# Fitting a nanobody to a methyltransferase DNA-binding domain

How can one binder cover greasy side chains while also accommodating charged groups and exposed backbone that prefer water? That is the problem posed by this site on a methylated-DNA-[protein]-cysteine S-methyltransferase DNA binding domain-containing protein from Bacteroidota.

Target sequence: MIPRNPTEAQRNFFQEVHEVVRLVPAGRVTTYGAIAHYLGARHGARMVGWAMMAAHTADGYVPAHRVINRNGQLTGRLHFATPTAMQEALEAEGVRVIEDEVQEFKRLFWDPTAELE

Starting nanobody: QVQLQESGGGLVQPGGSLRLSCAASGFTVSDYVMSWVRQAPEKGLEWVSTIFPGDMPSYYKDSVKGRFTVSRDNAKNTLYLQMNSLKPEDAAQYYCAREDFLHTDGPIRGSVLRGQGTQVTVSS

Computed backbone of the complex, before any changes:
Amino acid sequence: MIPRNPTEAQRNFFQEVHEVVRLVPAGRVTTYGAIAHYLGARHGARMVGWAMMAAHTADGYVPAHRVINRNGQLTGRLHFATPTAMQEALEAEGVRVIEDEVQEFKRLFWDPTAELE
Amino acid sequence: QVQLQESGGGLVQPGGSLRLSCAASGFTVSDYVMSWVRQAPEKGLEWVSTIFPGDMPSYYKDSVKGRFTVSRDNAKNTLYLQMNSLKPEDAAQYYCAREDFLHTDGPIRGSVLRGQGTQVTVSS
């Protein structure tokens, strides 16, 4: 069913993305693509990326630092309060980051499709 | 040929106002997520605000919320940043940026298309 208001559908999708991200455990990471796949998004990781930019001003806490790209890189870091805030949040949870890349990414990867059945 | 050209910077007293412009060519501004970012001397690049396609709310860094307004004029293919109640800490080189979210992989490192910037100086 197509929503009457496309902007309402985008806002609903953002909320769904934020809810999935809130479920990512501390010390684990997920990707834009994994979230998009779980939610069945037609626009792929691009729309999840947009939702993550809104996460910093969302109602309620969204652990945005736990969402990274498919190569384990902190490509969303610009939208955090400081240039190092995303890395610092991950390191506080025991996630090692070297040159903007999460170490042991395969081990730490949390796939909502696998984890939320 | 994709280009962004910032303008409208200048010298202003604390509490003053400026309106920055970002003229785009080679793409349609209203189809993309667009941001304003700034860089003060010896500091990294700092996000200021973002405007989404459609009627989505615009988003602002907390320190500028209520003072700055991002907008666009689709007929002129131009992005604006209205800056009111300017403070010394707002002094920086300001850039507009197209947020590229290609493929299924979120933001692309080093892919933020931006112009040469425009300088904002705030002094008494």

All structures and outcomes here are computed predictions, with no measurements behind them. Numbering runs sequentially along each chain rather than by an antibody scheme. Each trial mutates the incumbent, the best nanobody so far, mostly in its binding loops, CDR1 to CDR3.

## 1. H103E/I108K

Is it true that H103E/I108K would leave binding unaffected?

No, predicted binding rises sharply, and this variant becomes the incumbent. In CDR3, His103 only grazes target Ala45 and Arg46, whereas Glu103 makes a backbone hydrogen bond with the first and a salt bridge with the second. Position 108 has no steady contact before or after. Binder Arg109 also escapes the like charge of target Arg77. Better charge pairing probably helps, though neither mutation is tested alone.

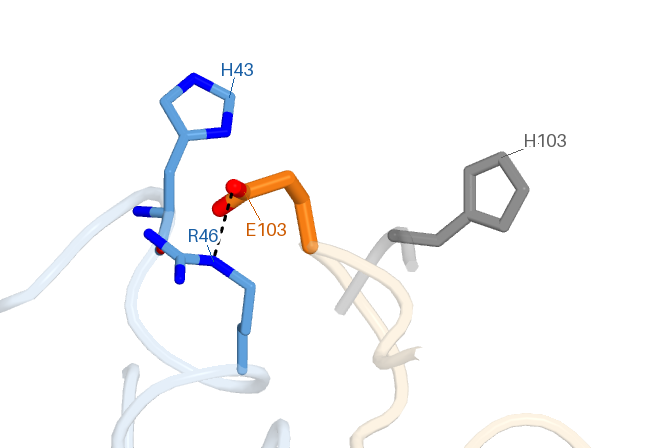
H103E near target His43 and Arg46, with the old side chain gray, the new one orange and target residues blue. These views use one predicted model apiece and draw its polar contacts as dashes; the text counts only contacts that most of the models share.

## 2. F101W/G106R

Is F101W/G106R an improvement or a regression in binding?

A large predicted regression. Binder Phe101 nestles against target Arg46, Gly49, Trp50 and Met53, but Trp101 meets target Leu78 in a shifted pose. Arg106 finds no steady partner, and binder Glu103 loses its salt bridge. Either larger side chain may crowd the loop.

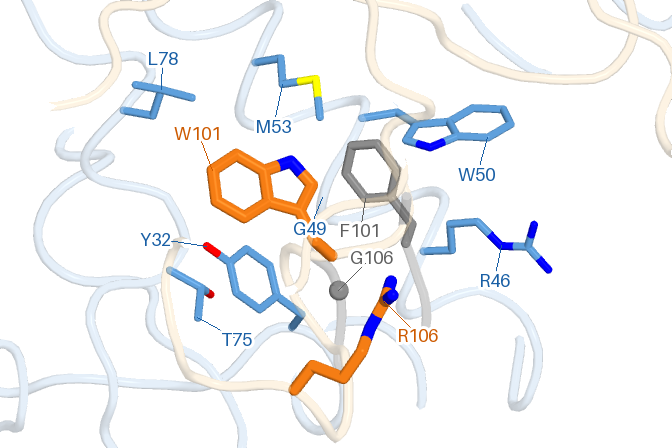
F101W/G106R with target Arg46, Trp50, Met53 and Leu78.

## 3. E103D/R109G

What does E103D/R109G do to the strength of the complex?

It strengthens the modelled complex, and both mutations are kept. Asp103 preserves the backbone bond to target Ala45 and the salt bridge to Arg46, while Gly109 largely gives up the arginine's contacts with target Gln73 and Thr75. A shorter acid may be easier to immobilize, or shedding positive charge may suit this arginine-bearing surface.

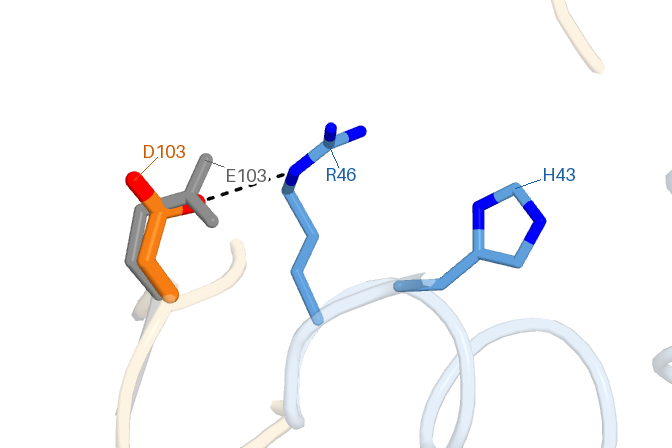
E103D beside target His43 and Arg46.

## 4. L102W/D103N

Would L102W/D103N leave binding unchanged?

No, binding is expected to drop. Trp102 loses the leucine's backbone hydrogen bond with target Arg46. Asn103 bonds to the backbone of target Ala45 and Arg46 but, being neutral, forms no salt bridge. Either loss could matter.

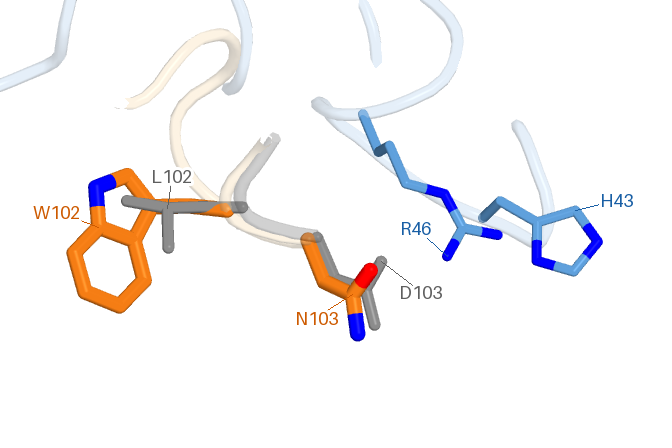
L102W/D103N near target His43 and Arg46.

## 5. S35I/D103Y

Does S35I/D103Y improve on the incumbent or fall behind it?

It falls far behind in predicted binding. Position 35 in CDR1 stays marginal to the interface. Tyr103 rests against target Ala45 and Arg46 without the aspartate's polar bonds, and the pose shifts, drawing binder Phe101 off target Arg46 and Gly49.

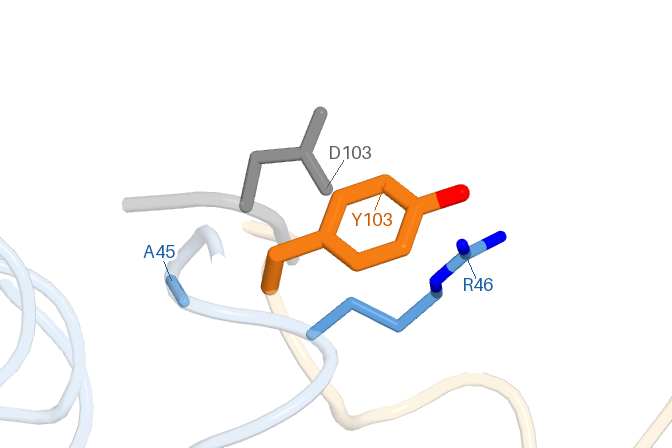
D103Y with target Ala45 and Arg46, the old binder overlaid on the new pose.

## 6. D103N/D105S

How does D103N/D105S affect the strength of the complex?

It greatly weakens the predicted complex. Binder Asp103 and Asp105 pair with target Arg46 and Arg70 respectively, and both salt bridges disappear. In the altered pose, Asn103 bonds to target Asn69 and Ser105 has no lasting contact. The two acids plausibly hold CDR3 in register.

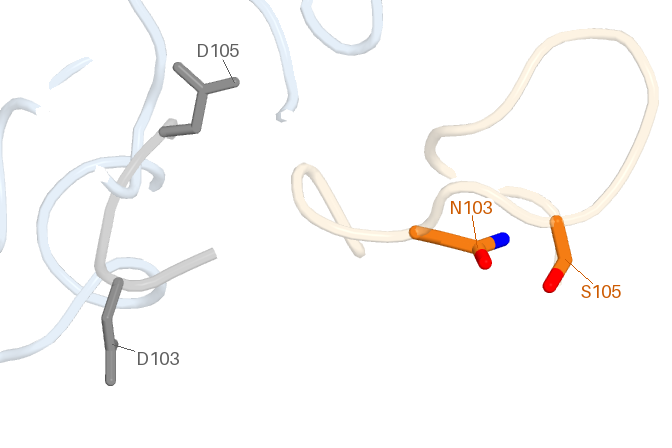
D103N/D105S, with the old binder overlaid on the new pose.

## 7. F52N/D55N

Is binding indifferent to F52N/D55N?

No, predicted binding falls steeply. In CDR2, Phe52 covers target Trp50 and Met53, while Asp55 merely brushes target Thr7. The variant cannot be placed reliably, so its contacts are unknown, but a small amide seems a poor cover for those nonpolar side chains.

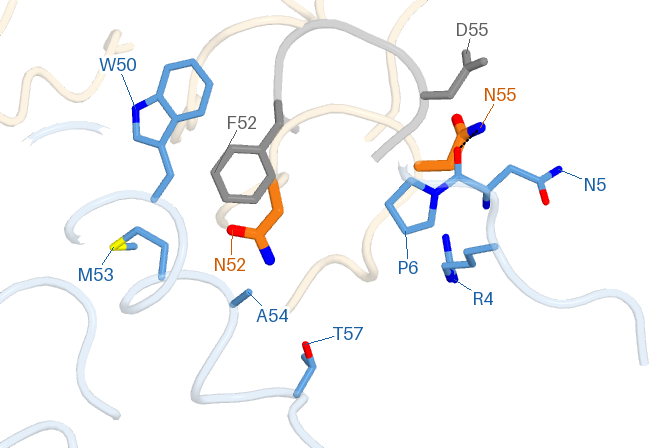
F52N/D55N with target Arg4, Asn5, Trp50 and Met53.

## 8. M56A/D103H

For binding, is M56A/D103H a step forward or back?

A long step back in the prediction, with no dependable pose. Binder Met56 lies along target Thr7, Gln10, Arg11 and Phe14, a stretch that alanine is probably too short to span. His103 also removes the acid facing target Arg46.

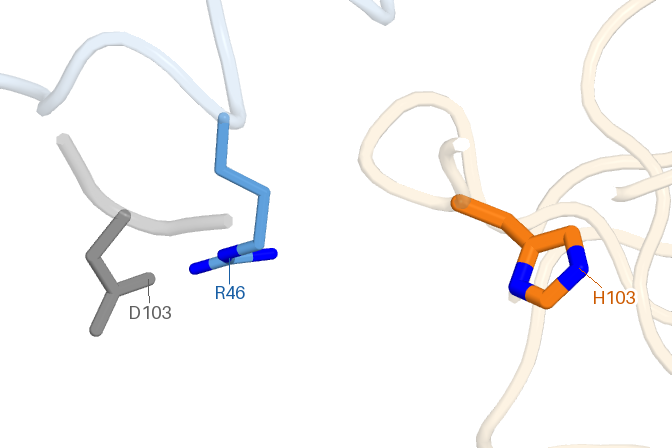
D103H near target Arg46, the variant overlaid on the incumbent's pose.

## 9. D103S/G106M

What does D103S/G106M do to affinity?

It lowers computed affinity sharply. Ser103 loses the bonds to target Ala45 and Arg46. Gly106 sits lightly beside those residues and target Tyr32, whereas Met106 meets target Thr75 in a shifted pose. As in trial 2, there may be little room at 106, but the accompanying mutation clouds that inference.

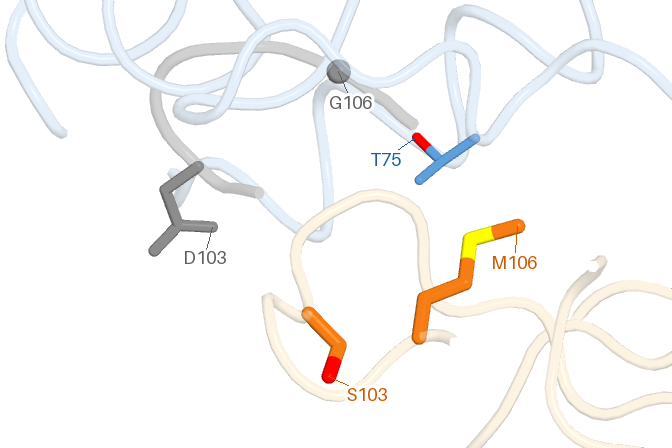
D103S/G106M with target Thr75, the old binder overlaid on the new pose.

## 10. M56N/F101Y

Is it true that M56N/F101Y would make no difference to binding?

No, expected binding drops heavily, and the variant's placement is uncertain. Both mutations add polarity where the incumbent offers nonpolar surface: Met56 against target Phe14, and Phe101 against target Trp50 and Met53. Burying an unpartnered amide or hydroxyl could be costly.

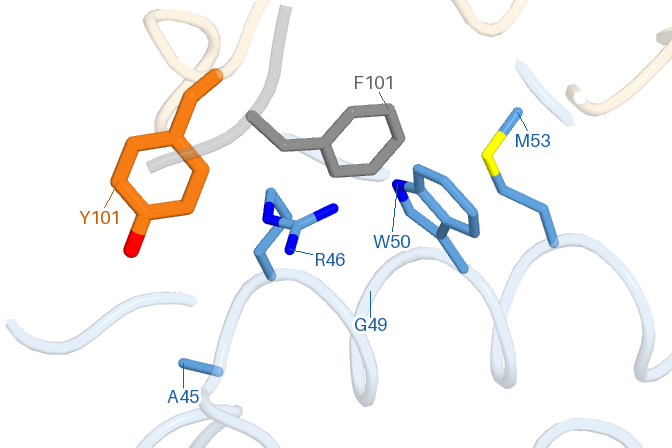
F101Y among target Arg46, Gly49, Trp50 and Met53, the variant overlaid on the incumbent's pose.

## 11. V33I/P107Q

Is V33I/P107Q a gain or a loss for binding?

A large predicted loss, without a trustworthy pose. In the incumbent, Val33 touches target Trp50 and Met53, while Pro107 sits against target Tyr32 and Thr75, with a backbone hydrogen bond to the latter. Extra bulk at 33 or a looser loop at 107 might be responsible.

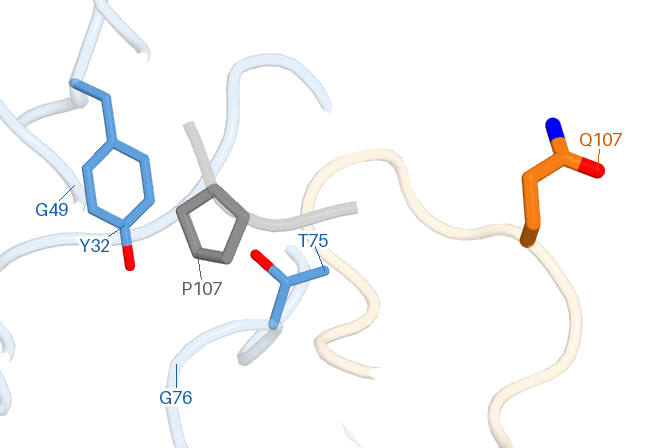
P107Q near target Tyr32 and Thr75, the variant overlaid on the incumbent's pose.

## 12. F52W/L102H

What effect does F52W/L102H have on the complex?

It is predicted to weaken it greatly. Yet Trp52 keeps the phenylalanine's contacts with target Trp50 and Met53 and adds Ala54, and His102 retains the backbone bond to target Arg46. The contacts do not explain this result.

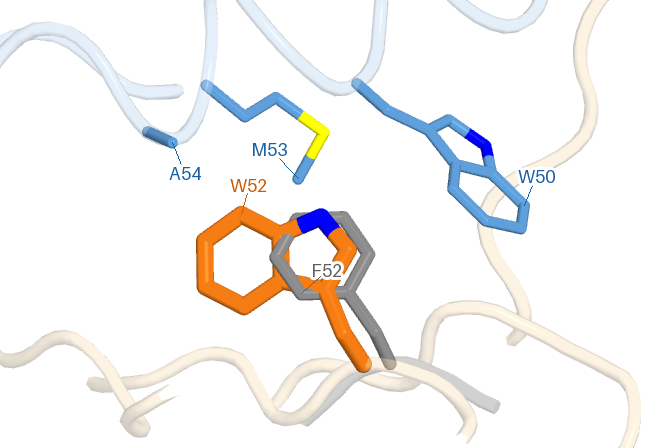
F52W with target Trp50, Met53 and Ala54.

## 13. P53V/P107V

Would binding stay the same with P53V/P107V?

No, modelled binding falls a long way. Position 53 leaves target Trp50, and position 107 trades target Tyr32 and Thr75 for Gln73 as the pose moves. Proline restricts the backbone, so either replacement may relax a useful loop shape.

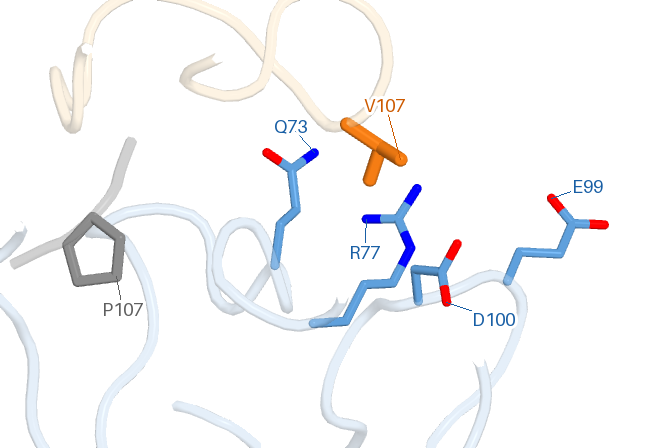
P107V near target Gln73 and Arg77, the old binder overlaid on the new pose.

## 14. T50Q/L102M

In binding terms, is T50Q/L102M an improvement or a regression?

A severe predicted regression. Binder Thr50 touches target Met53, while Gln50 hydrogen-bonds to that residue's backbone and to target His56. The pose shifts, and Met102 spreads over target Arg46, Gly49, Trp50 and Met53, apparently pushing binder Phe101 partly aside.

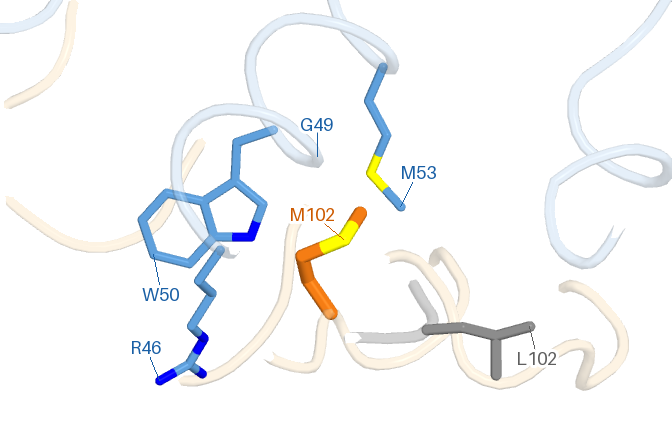
L102M with target Arg46, Gly49, Trp50 and Met53, the old binder overlaid on the new pose.

## 15. Y59R/P107W

What does Y59R/P107W do to the strength of the complex?

Nothing notable is predicted, so the incumbent stays. Binder Tyr59 lies on target Ala54 and Thr57, whereas Arg59 bonds to the backbone of target Met53 and His79. In the rearranged pose, Trp107 reaches target Leu78 and binder Asp55 pairs with target Arg11. These gains may offset the proline's lost contacts.

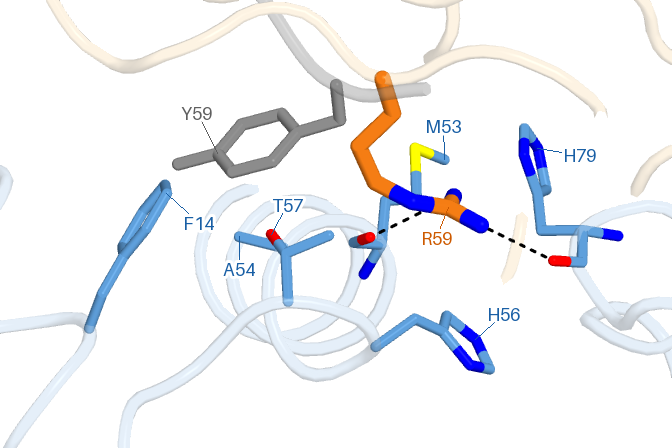
Y59R with target Met53, Ala54, His56, Thr57 and His79.

## 16. L102S/G109P

Is it true that L102S/G109P would leave binding as it is?

No, predicted binding rises, and this variant becomes the incumbent. Ser102 keeps the backbone bond to target Arg46, which needs no leucine side chain. Pro109 settles against target Thr75, which glycine only skims, although binder Pro107 loses its hydrogen bond there. A stiffer loop or less bulk at 102 could account for the gain.

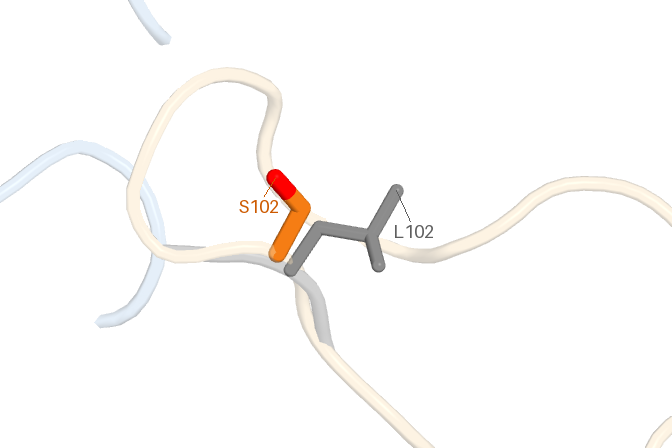
L102S in close-up.

## 17. F101N/S102Y

Is F101N/S102Y an advance or a setback for binding?

A major predicted setback. Asn101 makes no steady contact, and Tyr102 takes over the phenylalanine's patch of target Arg46, Gly49, Trp50 and Met53. Binder Asp103 loses both its backbone bond and its salt bridge, suggesting that moving the ring one position along pulls the loop out of register.

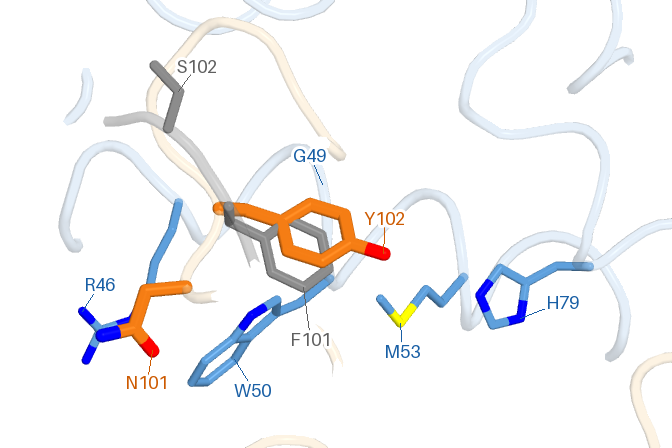
F101N/S102Y with target Arg46, Gly49, Trp50 and Met53.

## What this target wants

The best design comes from trial 16 and carries L102S/H103D/I108K/R109P relative to the start, which it far surpasses in predicted binding.

Final sequence: QVQLQESGGGLVQPGGSLRLSCAASGFTVSDYVMSWVRQAPEKGLEWVSTIFPGDMPSYYKDSVKGRFTVSRDNAKNTLYLQMNSLKPEDAAQYYCAREDFSDTDGPKPGSVLRGQGTQVTVSS

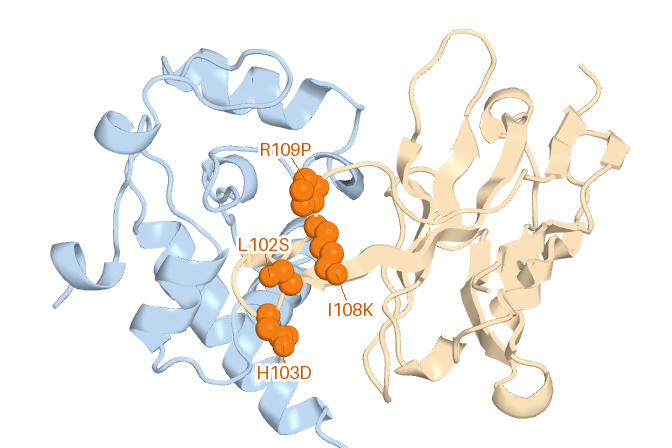
The final complex, with the target pale blue, the binder pale orange and side chains that differ from the start as orange spheres.

The predictions favor a nonpolar core of binder Val33, Phe52, Pro53 and Phe101 around target Trp50 and Met53. Binder Met56 covers target Phe14, framework Val37 and Trp47 meet target Leu78, and binder Glu99 hydrogen-bonds to target His79.

Beside that core, they favor acids at binder 103 and 105, facing target Arg46 and Arg70. The best design also has a small residue at 102, bonding through its backbone, glycine at 106, and prolines at 107 and 109 against target Thr75, although tryptophan at 107 is tolerated alongside Y59R.

Because the mutations come in pairs, single-position lessons remain inferences. On balance, the predictions argue against neutralizing the acids at 103 and 105, enlarging the core side chains or making them polar, and adding bulk at 102 or 106.